The target was N-acetylmuramoyl-L-alanine amidase from Synechococcales.

Target sequence: MNKLDARSSSWRAFVKIDPTNFGERHDKDAFGRRIDATPRVVVLHETVYSLTSALNTFMTPHPRDEDQVSYHTLVGQDGRVLDIVDPLKRAYGAGFSAFLGEWAITNKKLKGSVNNFALHLSLETPPSGANANGSHVGYTTQQYDALALVLSGWIRSFNLPPAAITTHRHVDLGGERGDPRSFDWSELQARLAALGDLCVT

Starting minibinder sequence: MKEYKEIAEDILEILDEVEDKHDKKYIKKQKQYVEDILRLIDEFDDSEENRKEVRDLLKAILKILKDIDEEAYKKVKKLL

Backbone model:
């Protein structure tokens, strides 16, 4: 019980990244139609490499739209939470993607994606998983604890329904994204239930 | 690009056929996406890069249909 108390976390920091790697959520699509930019889906990822490697990538300027990349929040193996992009701003966590048949095309030169209405969180991959192709040893207890606390905050802030938590693998339309590998849904579900968030209606 | 325009128009007819079987708001959204693809076809010059882009977008509609209506999925798959 005490491990799931969100009010006691002391290991959370903000990290500034290059402004080319995040942007505004658009309330109009590339065709001029009004769209709902409210965050309404959480997409889970893994870093594949270290937390430091991910941060270095986000701190590198990417002037070409197709190279831009970021997540809203990273969770290190020790449970440290790094907030990167304001949840009300757009992180570039997914490429060609859709959630429940919905995407937004906000740039005609890019394929549709979920990024305009998604919240992206990435778990630091254990070192043994950096060059692995299929699975790895999984995520730490501290990572699942921190993940649940961050998601609890987003669920309550944005009134997210239970079905709004998904993975990069599930939303990807490009055909090559398998992350987060080795993710145990029961670990997350148990923690969200303990926090009172599984029946968010 | 004429062949992709015909395929997109056929997909709209298929979506019309299944609209009453499903959430109309959801099907209407998919029809809107196909209309967007038709606008891109009209705006794109006929290059191999643009042909690949249009085909990829139409195949994404197919992937979405797989989770909605198996018969519609099979019909669209035959077009692509």
């Amino acid at each position: 019980m005490n491990k799931l108390d969100a009010r006691s976390s002391s290991w959370r920091a903000f990290v500034k990244i290059d402004p080319t790697n995040f942007g505004e959520r658009h309330d109009k699509d590339a065709f001029g139609r009004r769209i709902d930019a409210t965050p309404r889906v959480v997409v889970l990822h893994e870093t594949v490499y270290s937390l430091t490697s991910a941060l270095n990538t986000f701190m590198t300027p990417h002037p070409r739209d197709e190279d831009q990349v970021s997540y809203h929040t990273l969770v290190g193996q020790d449970g440290r939470v790094l907030d990167i992009v304001d949840p009300l701003k757009r992180a570039y966590g997914a490429g060609f993607s859709a959630f429940l048949g919905e995407w937004a095309i906000t740039n005609k030169k890019l394929k549709g994606s979920v990024n305009n209405f998604a919240l992206h969180l990435s778990l630091e991959t254990p070192p043994s998983g950096a060059n692995a192709n299929g699975s790895h040893v999984g995520y730490t207890t501290q990572q699942y604890d921190a993940l649940a606390l961050v998601l609890s905050g987003w669920i309550r802030s944005f009134n997210l329904p239970p079905a709004a938590i998904t993975t990069h693998r599930h939303v990807d339309l490009g055909g090559e994204r398998g992350d987060p590998r080795s993710f145990d849904w029961s670990e997350l579900q148990a923690r969200l239930a303990a926090l009172g968030d599984l029946c968010v209606t | 690009m004429k062949e992709y325009k015909e395929i997109a128009e056929d997909i709209l007819e298929i979506l019309d056929e299944v609209e009453d079987k499903h959430d109309k708001k959801y099907i209407k959204k998919q029809k809107q996406y196909v209309e967007d693809i038709l606008r891109l076809i009209d705006e794109f010059d006929d290059s191999e890069e643009n042909r690949k882009e249009v085909r990829d977008l139409l195949k994404a509609i197919l992937k979405i249909l797989k989770d909605i209506d198996e018969e519609a999925y099979k019909k669209v798959k035959k077009l692509l």

All structures and outcomes described here were computational predictions, not experimental measurements.

The first mutant, F44N, replaced a binder loop phenylalanine that had no stable contact with the target. The mutation sharply lowered predicted affinity, and the starting design remained the incumbent. No reliable complex could be modelled. Interface contacts did not explain the loss, although the ring may have supported the binder's own fold.

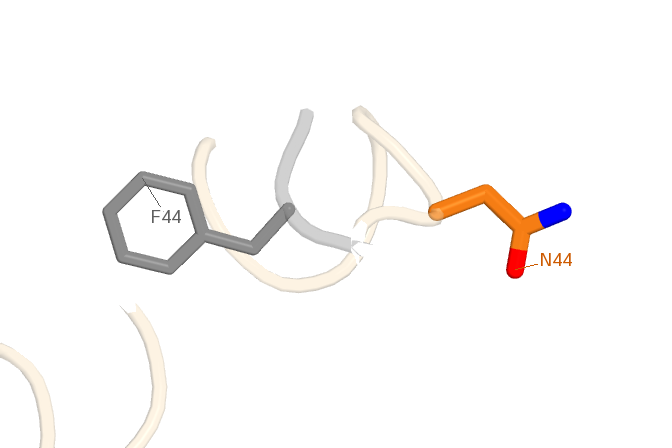
F44N overlaid on the earlier design's pose, with the old side chain gray and the new one orange; target residues, blue in other close-ups, are too distant to appear. Only one of the repeated predictions is pictured each time, with dashes for its possible hydrogen bonds; the text goes by what most predictions agree on, which may be fewer bonds.

The next mutant combined Y33E in helix 2 with L57V and I64L in helix 3. Y33 had touched target E102 and W103, L57 target F96 and W103, and I64 target G101. Relative to the incumbent, predicted affinity was greatly raised, and all three mutations were carried forward. E33 preserved a hydrogen bond to the target's W103 backbone, L64 still met G101, and V57 added target L110 and K111 to its neighbours. The smaller valine may have let helix 3 settle against these loop residues, but its contribution was not isolated.

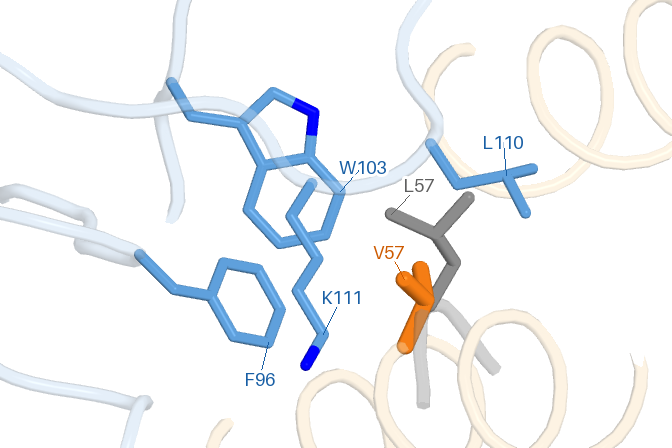
L57V with target F96, W103, L110 and K111.

E33Y reverted the glutamate that lay against target W103 and bonded to its backbone. Modelled engagement of the target persisted essentially unchanged, so the incumbent kept E33. Tyrosine made the same contacts and regained target E102, while binder K29 lost its salt bridge to that residue. These changes may have cancelled, and the preceding gain probably came from position 57, position 64 or both.

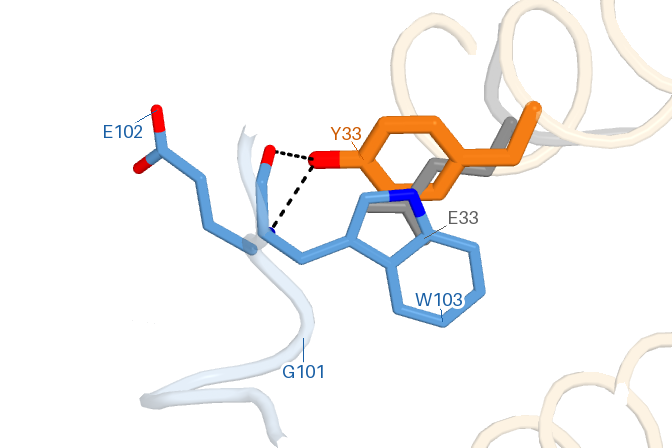
E33Y with target G101, E102 and W103.

Q32Y and R39Y altered helix 2, where Q32 touched target R33 and R39 rested on target F31, near the like charge of R33. Predicted affinity turned out far lower, and the pair was discarded. The mutant could not be placed on the target with confidence. Two bulky rings may have fitted this edge poorly, though neither could be blamed individually.

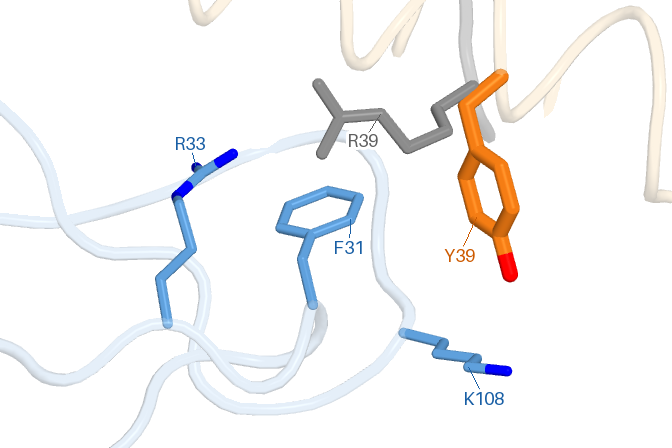
R39Y overlaid on the earlier design's pose, with target F31, R33 and K108.

K29L, L40M and A60Y were tried together. K29 had formed a salt bridge with target E102, L40 had contacted target F31, K108 and L110, and A60 had faced target F96 and L173. The combination cut predicted affinity steeply and was not kept. M40 retained the same partners and Y60 additionally reached target A98 and W103, but the bridge to E102 vanished, as did one between binder E53 and target K111. Lost charge pairing or crowding by the tyrosine could have outweighed the added contact.

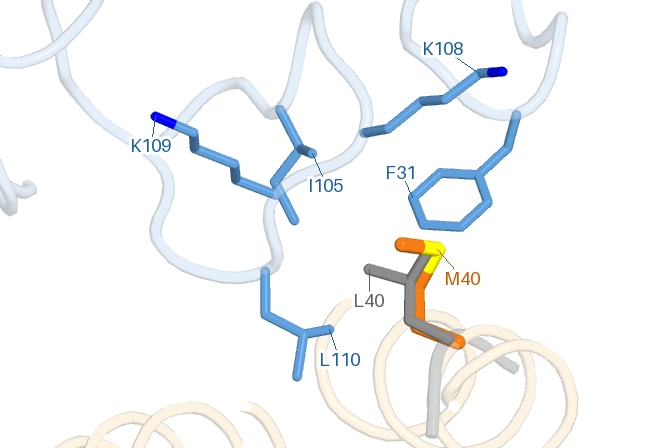
L40M with target F31, I105, K108, K109 and L110.

K63D reversed the charge of a helix 3 lysine that hydrogen-bonded to the backbone of target D172. Expected affinity was lowered relative to the incumbent, which was retained. D63 made no lasting target contact, plausibly because a short carboxylate could not donate that hydrogen bond and would be repelled by the target's aspartate.

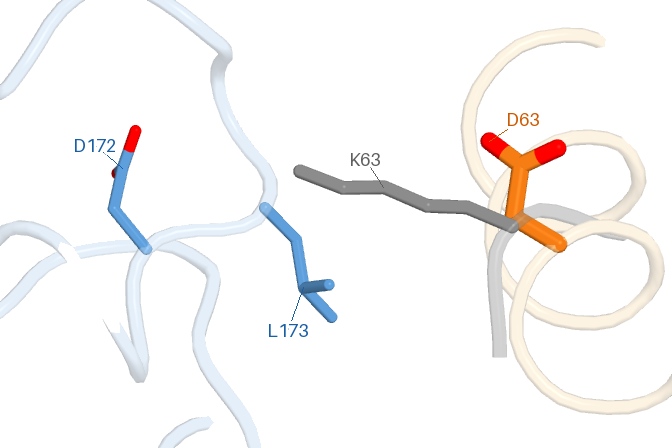
K63D with target D172 and L173.

K29M and D56P replaced the binder's salt-bridge partners for target E102 and K111, respectively. Modelled engagement waned severely, and both mutations were dropped. No dependable binding arrangement emerged. Besides removing two charges, the mutant placed proline within helix 3, where its lack of a backbone amide hydrogen may have disrupted the helix.

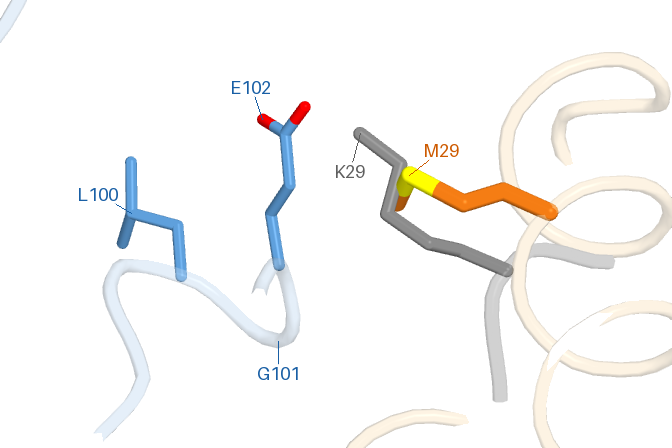
K29M with target L100, G101 and E102.

I61R and L64I changed helix 3 residues that touched target W103 and G101, respectively. Computed affinity turned out higher, and this mutant became the incumbent. R61 kept the W103 contact and added a hydrogen bond to the G101 backbone, while I64 still touched G101. Binder Y26 also gained a bond to the backbone of target L100. Arginine seemed suited to lying along an aromatic ring while reaching a loop carbonyl, although this comparison did not separate the two mutations.

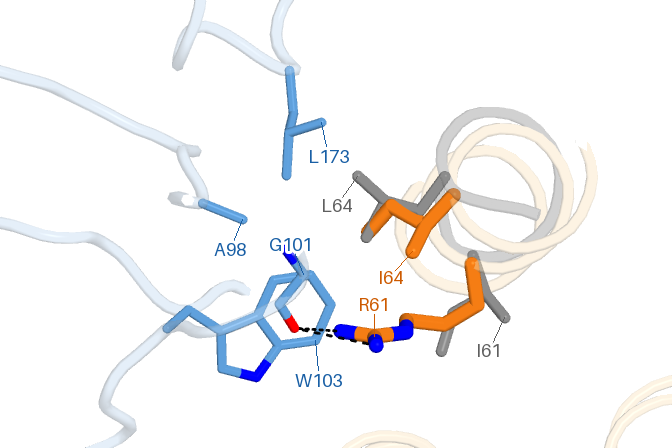
I61R and L64I with target A98, G101, W103 and L173.

In the next mutant, I37Y, R39M and V54I replaced residues that grazed target W103, rested on target F31 and touched target L110, respectively. Together they lowered predicted affinity drastically and were set aside. Y37 and I54 both met L110, and M39 stayed on F31, but binder E33 lost its hydrogen bond to W103 and binder E53 its bridge to target K111. Extra bulk around L110 may have displaced these polar pairs.

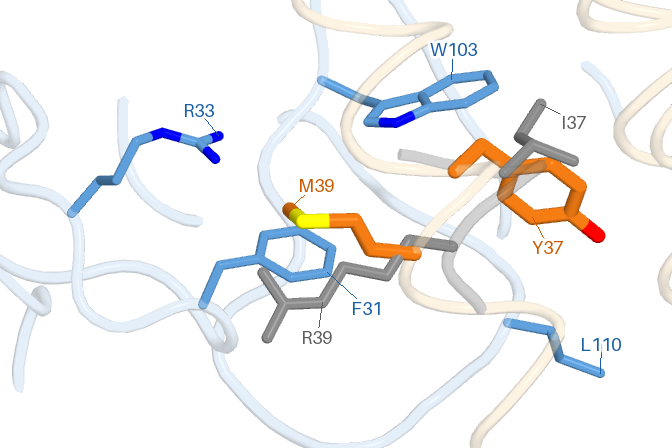
R39M and I37Y with target F31, R33, W103 and L110.

Q32E, L40F and R61I followed. Q32 had contacted target R33, L40 target F31 and L110, and R61 target G101 and W103. Against the incumbent, predicted affinity was much reduced, and none was adopted. The binder shifted on the target: E32 and I61 only brushed R33 and W103, F40 lacked the F31 contact, and the bond to G101 disappeared. Losing the arginine probably contributed, but the movement obscured individual effects.

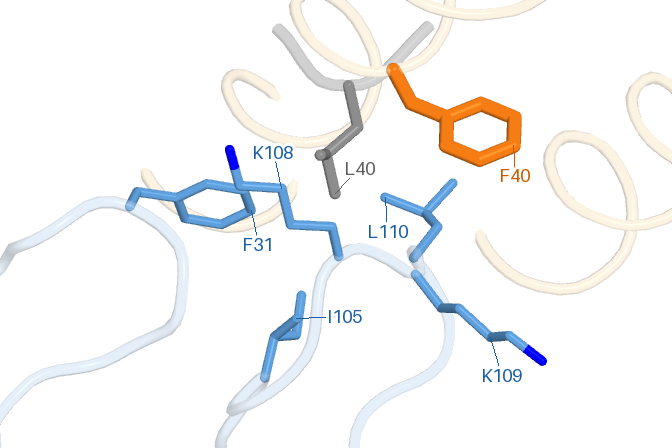
L40F with target F31, I105, K108, K109 and L110.

Another mutant joined R39F and F44W to R61I. In the incumbent, R39 lay on target F31, F44 now reached target L110, and R61 spanned target G101 and W103. Predicted engagement weakened greatly, leaving the incumbent in place. With no trustworthy model of the complex, crowding by the rings and loss of the arginine's hydrogen bond remained only possible causes.

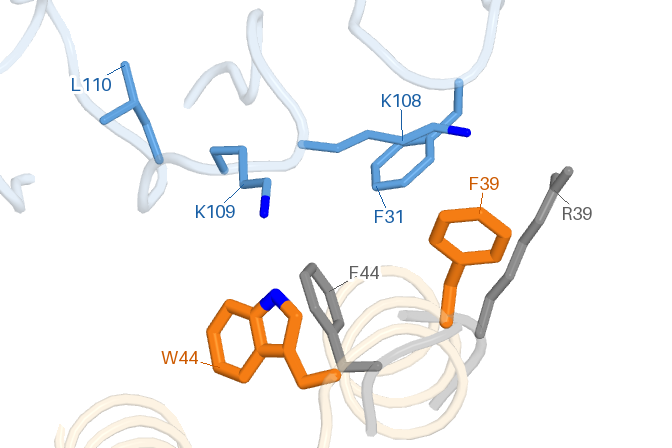
R39F and F44W with target F31, K108, K109 and L110.

Y26A and E33G trimmed two helix 2 residues. Y26 had leaned on target L100 and bonded to its backbone, and E33 had hydrogen-bonded to target W103. Computed affinity turned out about the same, and the pair was not carried forward. A26 lost steady contact and G33 scarcely reached W103, but binder D36 gained a hydrogen bond to W103 and a contact with target I105, which may have compensated.

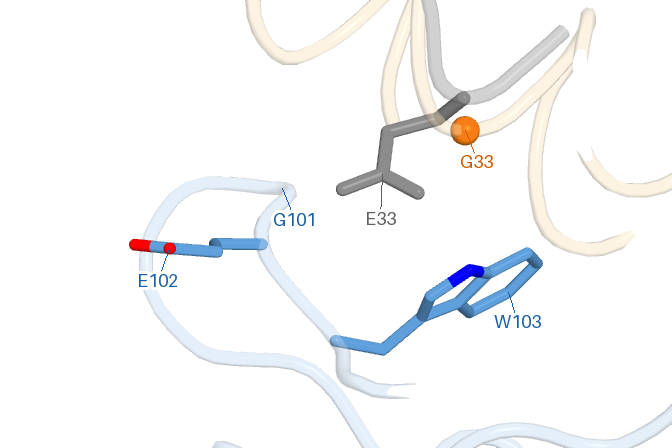
E33G with target G101, E102 and W103.

R39V alone shortened the binder side chain resting on target F31. It left predicted affinity roughly unchanged, and R39 was retained. Valine still contacted F31, suggesting that nonpolar contact sufficed here and that the larger losses in mutants altering R39 did not stem simply from removing its charge.

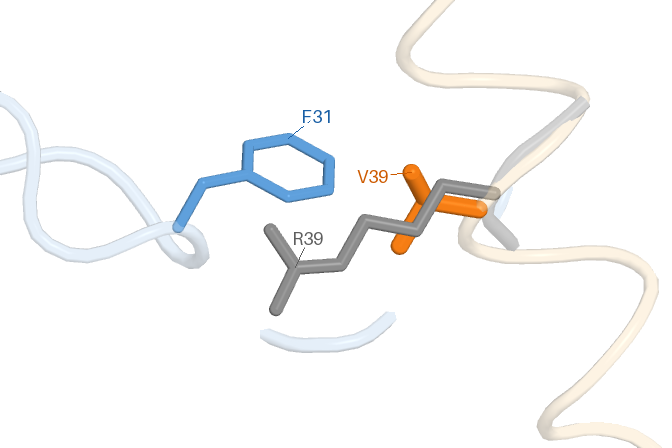
R39V with target F31.

E53V replaced a helix 3 glutamate that touched target L110 and formed a salt bridge with target K111. Compared with the incumbent, expected affinity fell sharply, so E53 stayed. Valine only skimmed target K109 and K111, and binder L40, F44 and V54 all lost contact with L110. The glutamate therefore appeared to help hold this lysine-rich loop against the binder's hydrophobic residues.

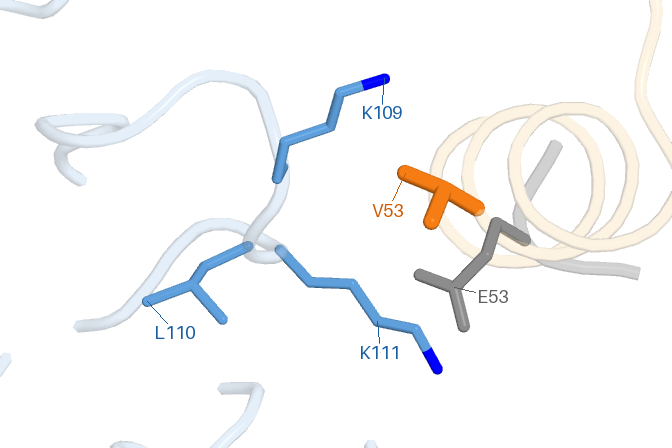
E53V with target K109, L110 and K111.

E33Y was then tested alongside R61 and I64, replacing the glutamate hydrogen-bonded to target W103. Modelled engagement intensified, and the mutant became the incumbent. Y33 lay against target E102 and W103, probably offering a broader surface while removing a negative charge near E102. Because the same mutation had earlier been neutral, its benefit seemed to depend on the residues at binder positions 61 and 64.

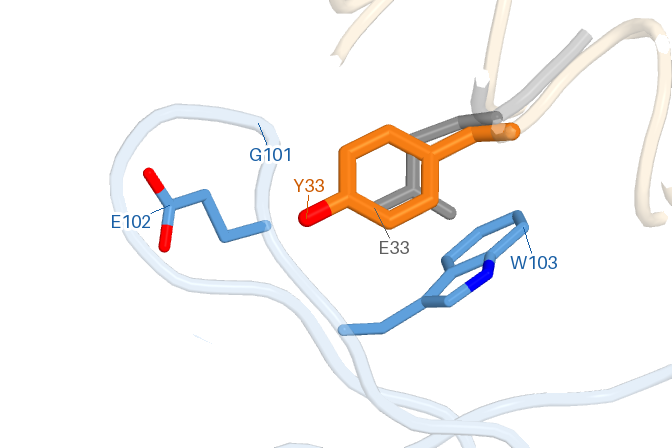
E33Y with target G101, E102 and W103.

R61F exchanged the arginine that touched target W103 and bonded to the target's G101 backbone. Predicted affinity proved far lower, and R61 was kept. F61 made no persistent target contact, although binder Y33 and I64 gained interactions with W103. This single mutation suggested that a rigid hydrophobic ring could not replace arginine's reach and hydrogen bonding.

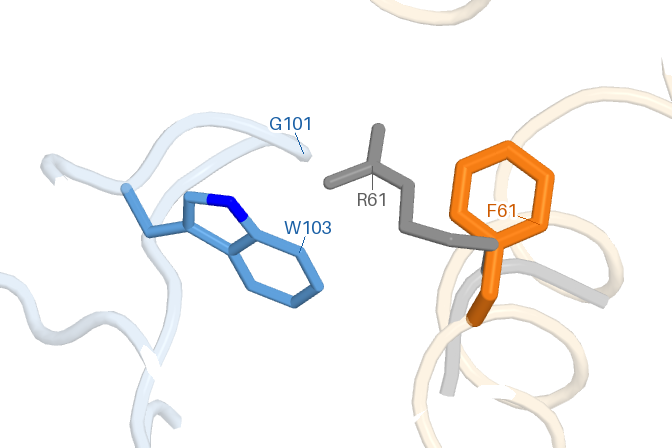
R61F with target G101 and W103.

D36M and E53I removed two binder carboxylates. D36 had touched target F31 and paired with target R33, while E53 had paired with target K111. The mutations lowered predicted affinity heavily and were rejected. The binder's position could not be reliably modelled. Loss of both salt bridges was a likely cause, consistent with E53V, but the share due to D36M was unknown.

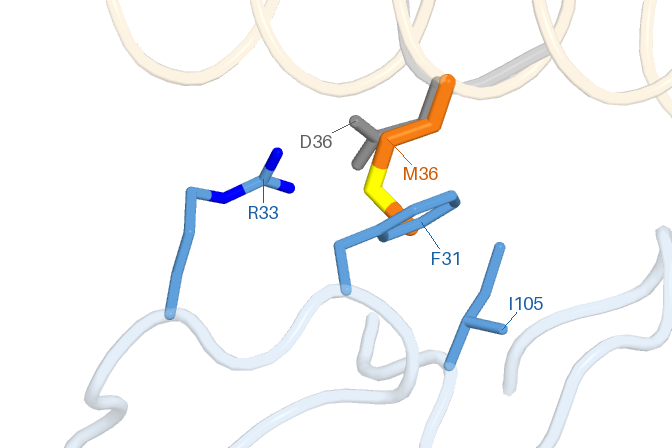
D36M overlaid on the earlier design's pose, with target F31, R33 and I105.

Y33V, R39K and R61M were introduced together. Y33 had contacted target E102 and W103, R39 target F31, and R61 target G101 and W103. Relative to the incumbent, computed affinity was greatly lowered, and none was retained. K39 stayed on F31 and V33 kept only W103, while M61 had no stable partner and binder I64 lost G101. Weaker contact with the target's G101–W103 segment was the likeliest explanation.

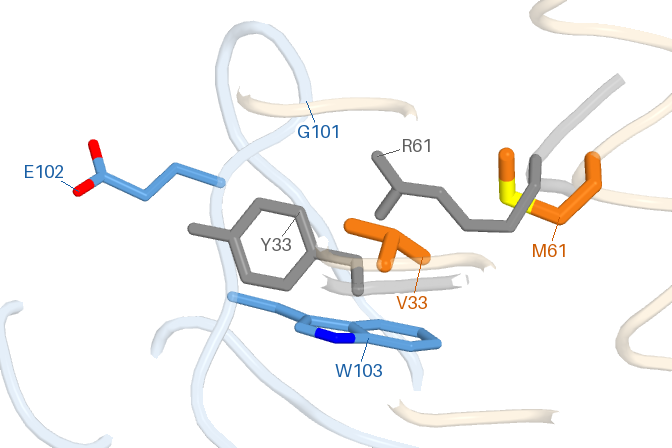
Y33V and R61M with target G101, E102 and W103.

The best design overall was the incumbent established by the second E33Y mutant: MKEYKEIAEDILEILDEVEDKHDKKYIKKQKQYVEDILRLIDEFDDSEENRKEVRDVLKARLKILKDIDEEAYKKVKKLL

Because positions 33 and 64 had reverted, it differed from the start only by L57V and I61R. Its predicted binding was far stronger than that of the starting design, and its interface was modelled with confidence.

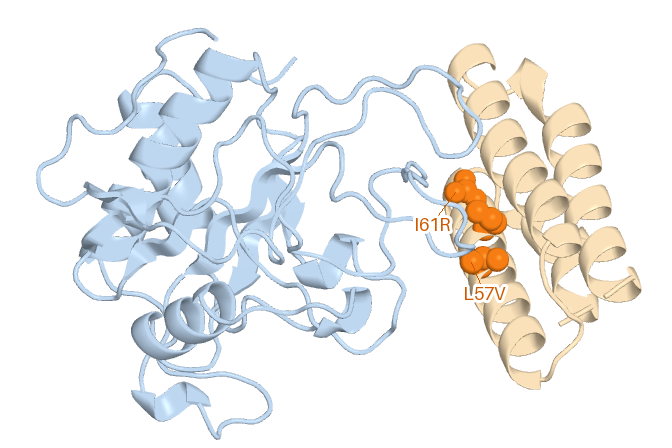
The final complex, with the target pale blue, the binder pale orange and the side chains changed by L57V and I61R as orange spheres.

The predictions favored a binder that presented two helices to the target's loops, with compact hydrophobic residues flanked by polar anchors. Valine at binder position 57 met target F96, L110 and K111, accompanied by L40 against target F31 and L110 and A60 against target F96 and L173. At position 61, the preferred residue was arginine, long enough to lie on target W103 and donate a hydrogen bond to the G101 backbone. In that setting, tyrosine was favored over glutamate at position 33. The models also preferred glutamate at 53, facing target K111, lysine over aspartate at 63, and phenylalanine over asparagine at 44. Binder K29, D36 and D56 complemented target E102, R33 and K111, respectively, though they were only mutated in combinations.

Position 39 tolerated valine, and Y26A was tolerated together with E33G. The predictions disfavored replacing R61 or the acidic anchors with hydrophobic residues. On the less direct evidence of combined mutations, they also argued against proline within helix 3 and against added aromatic bulk facing target F31, F96 or L110.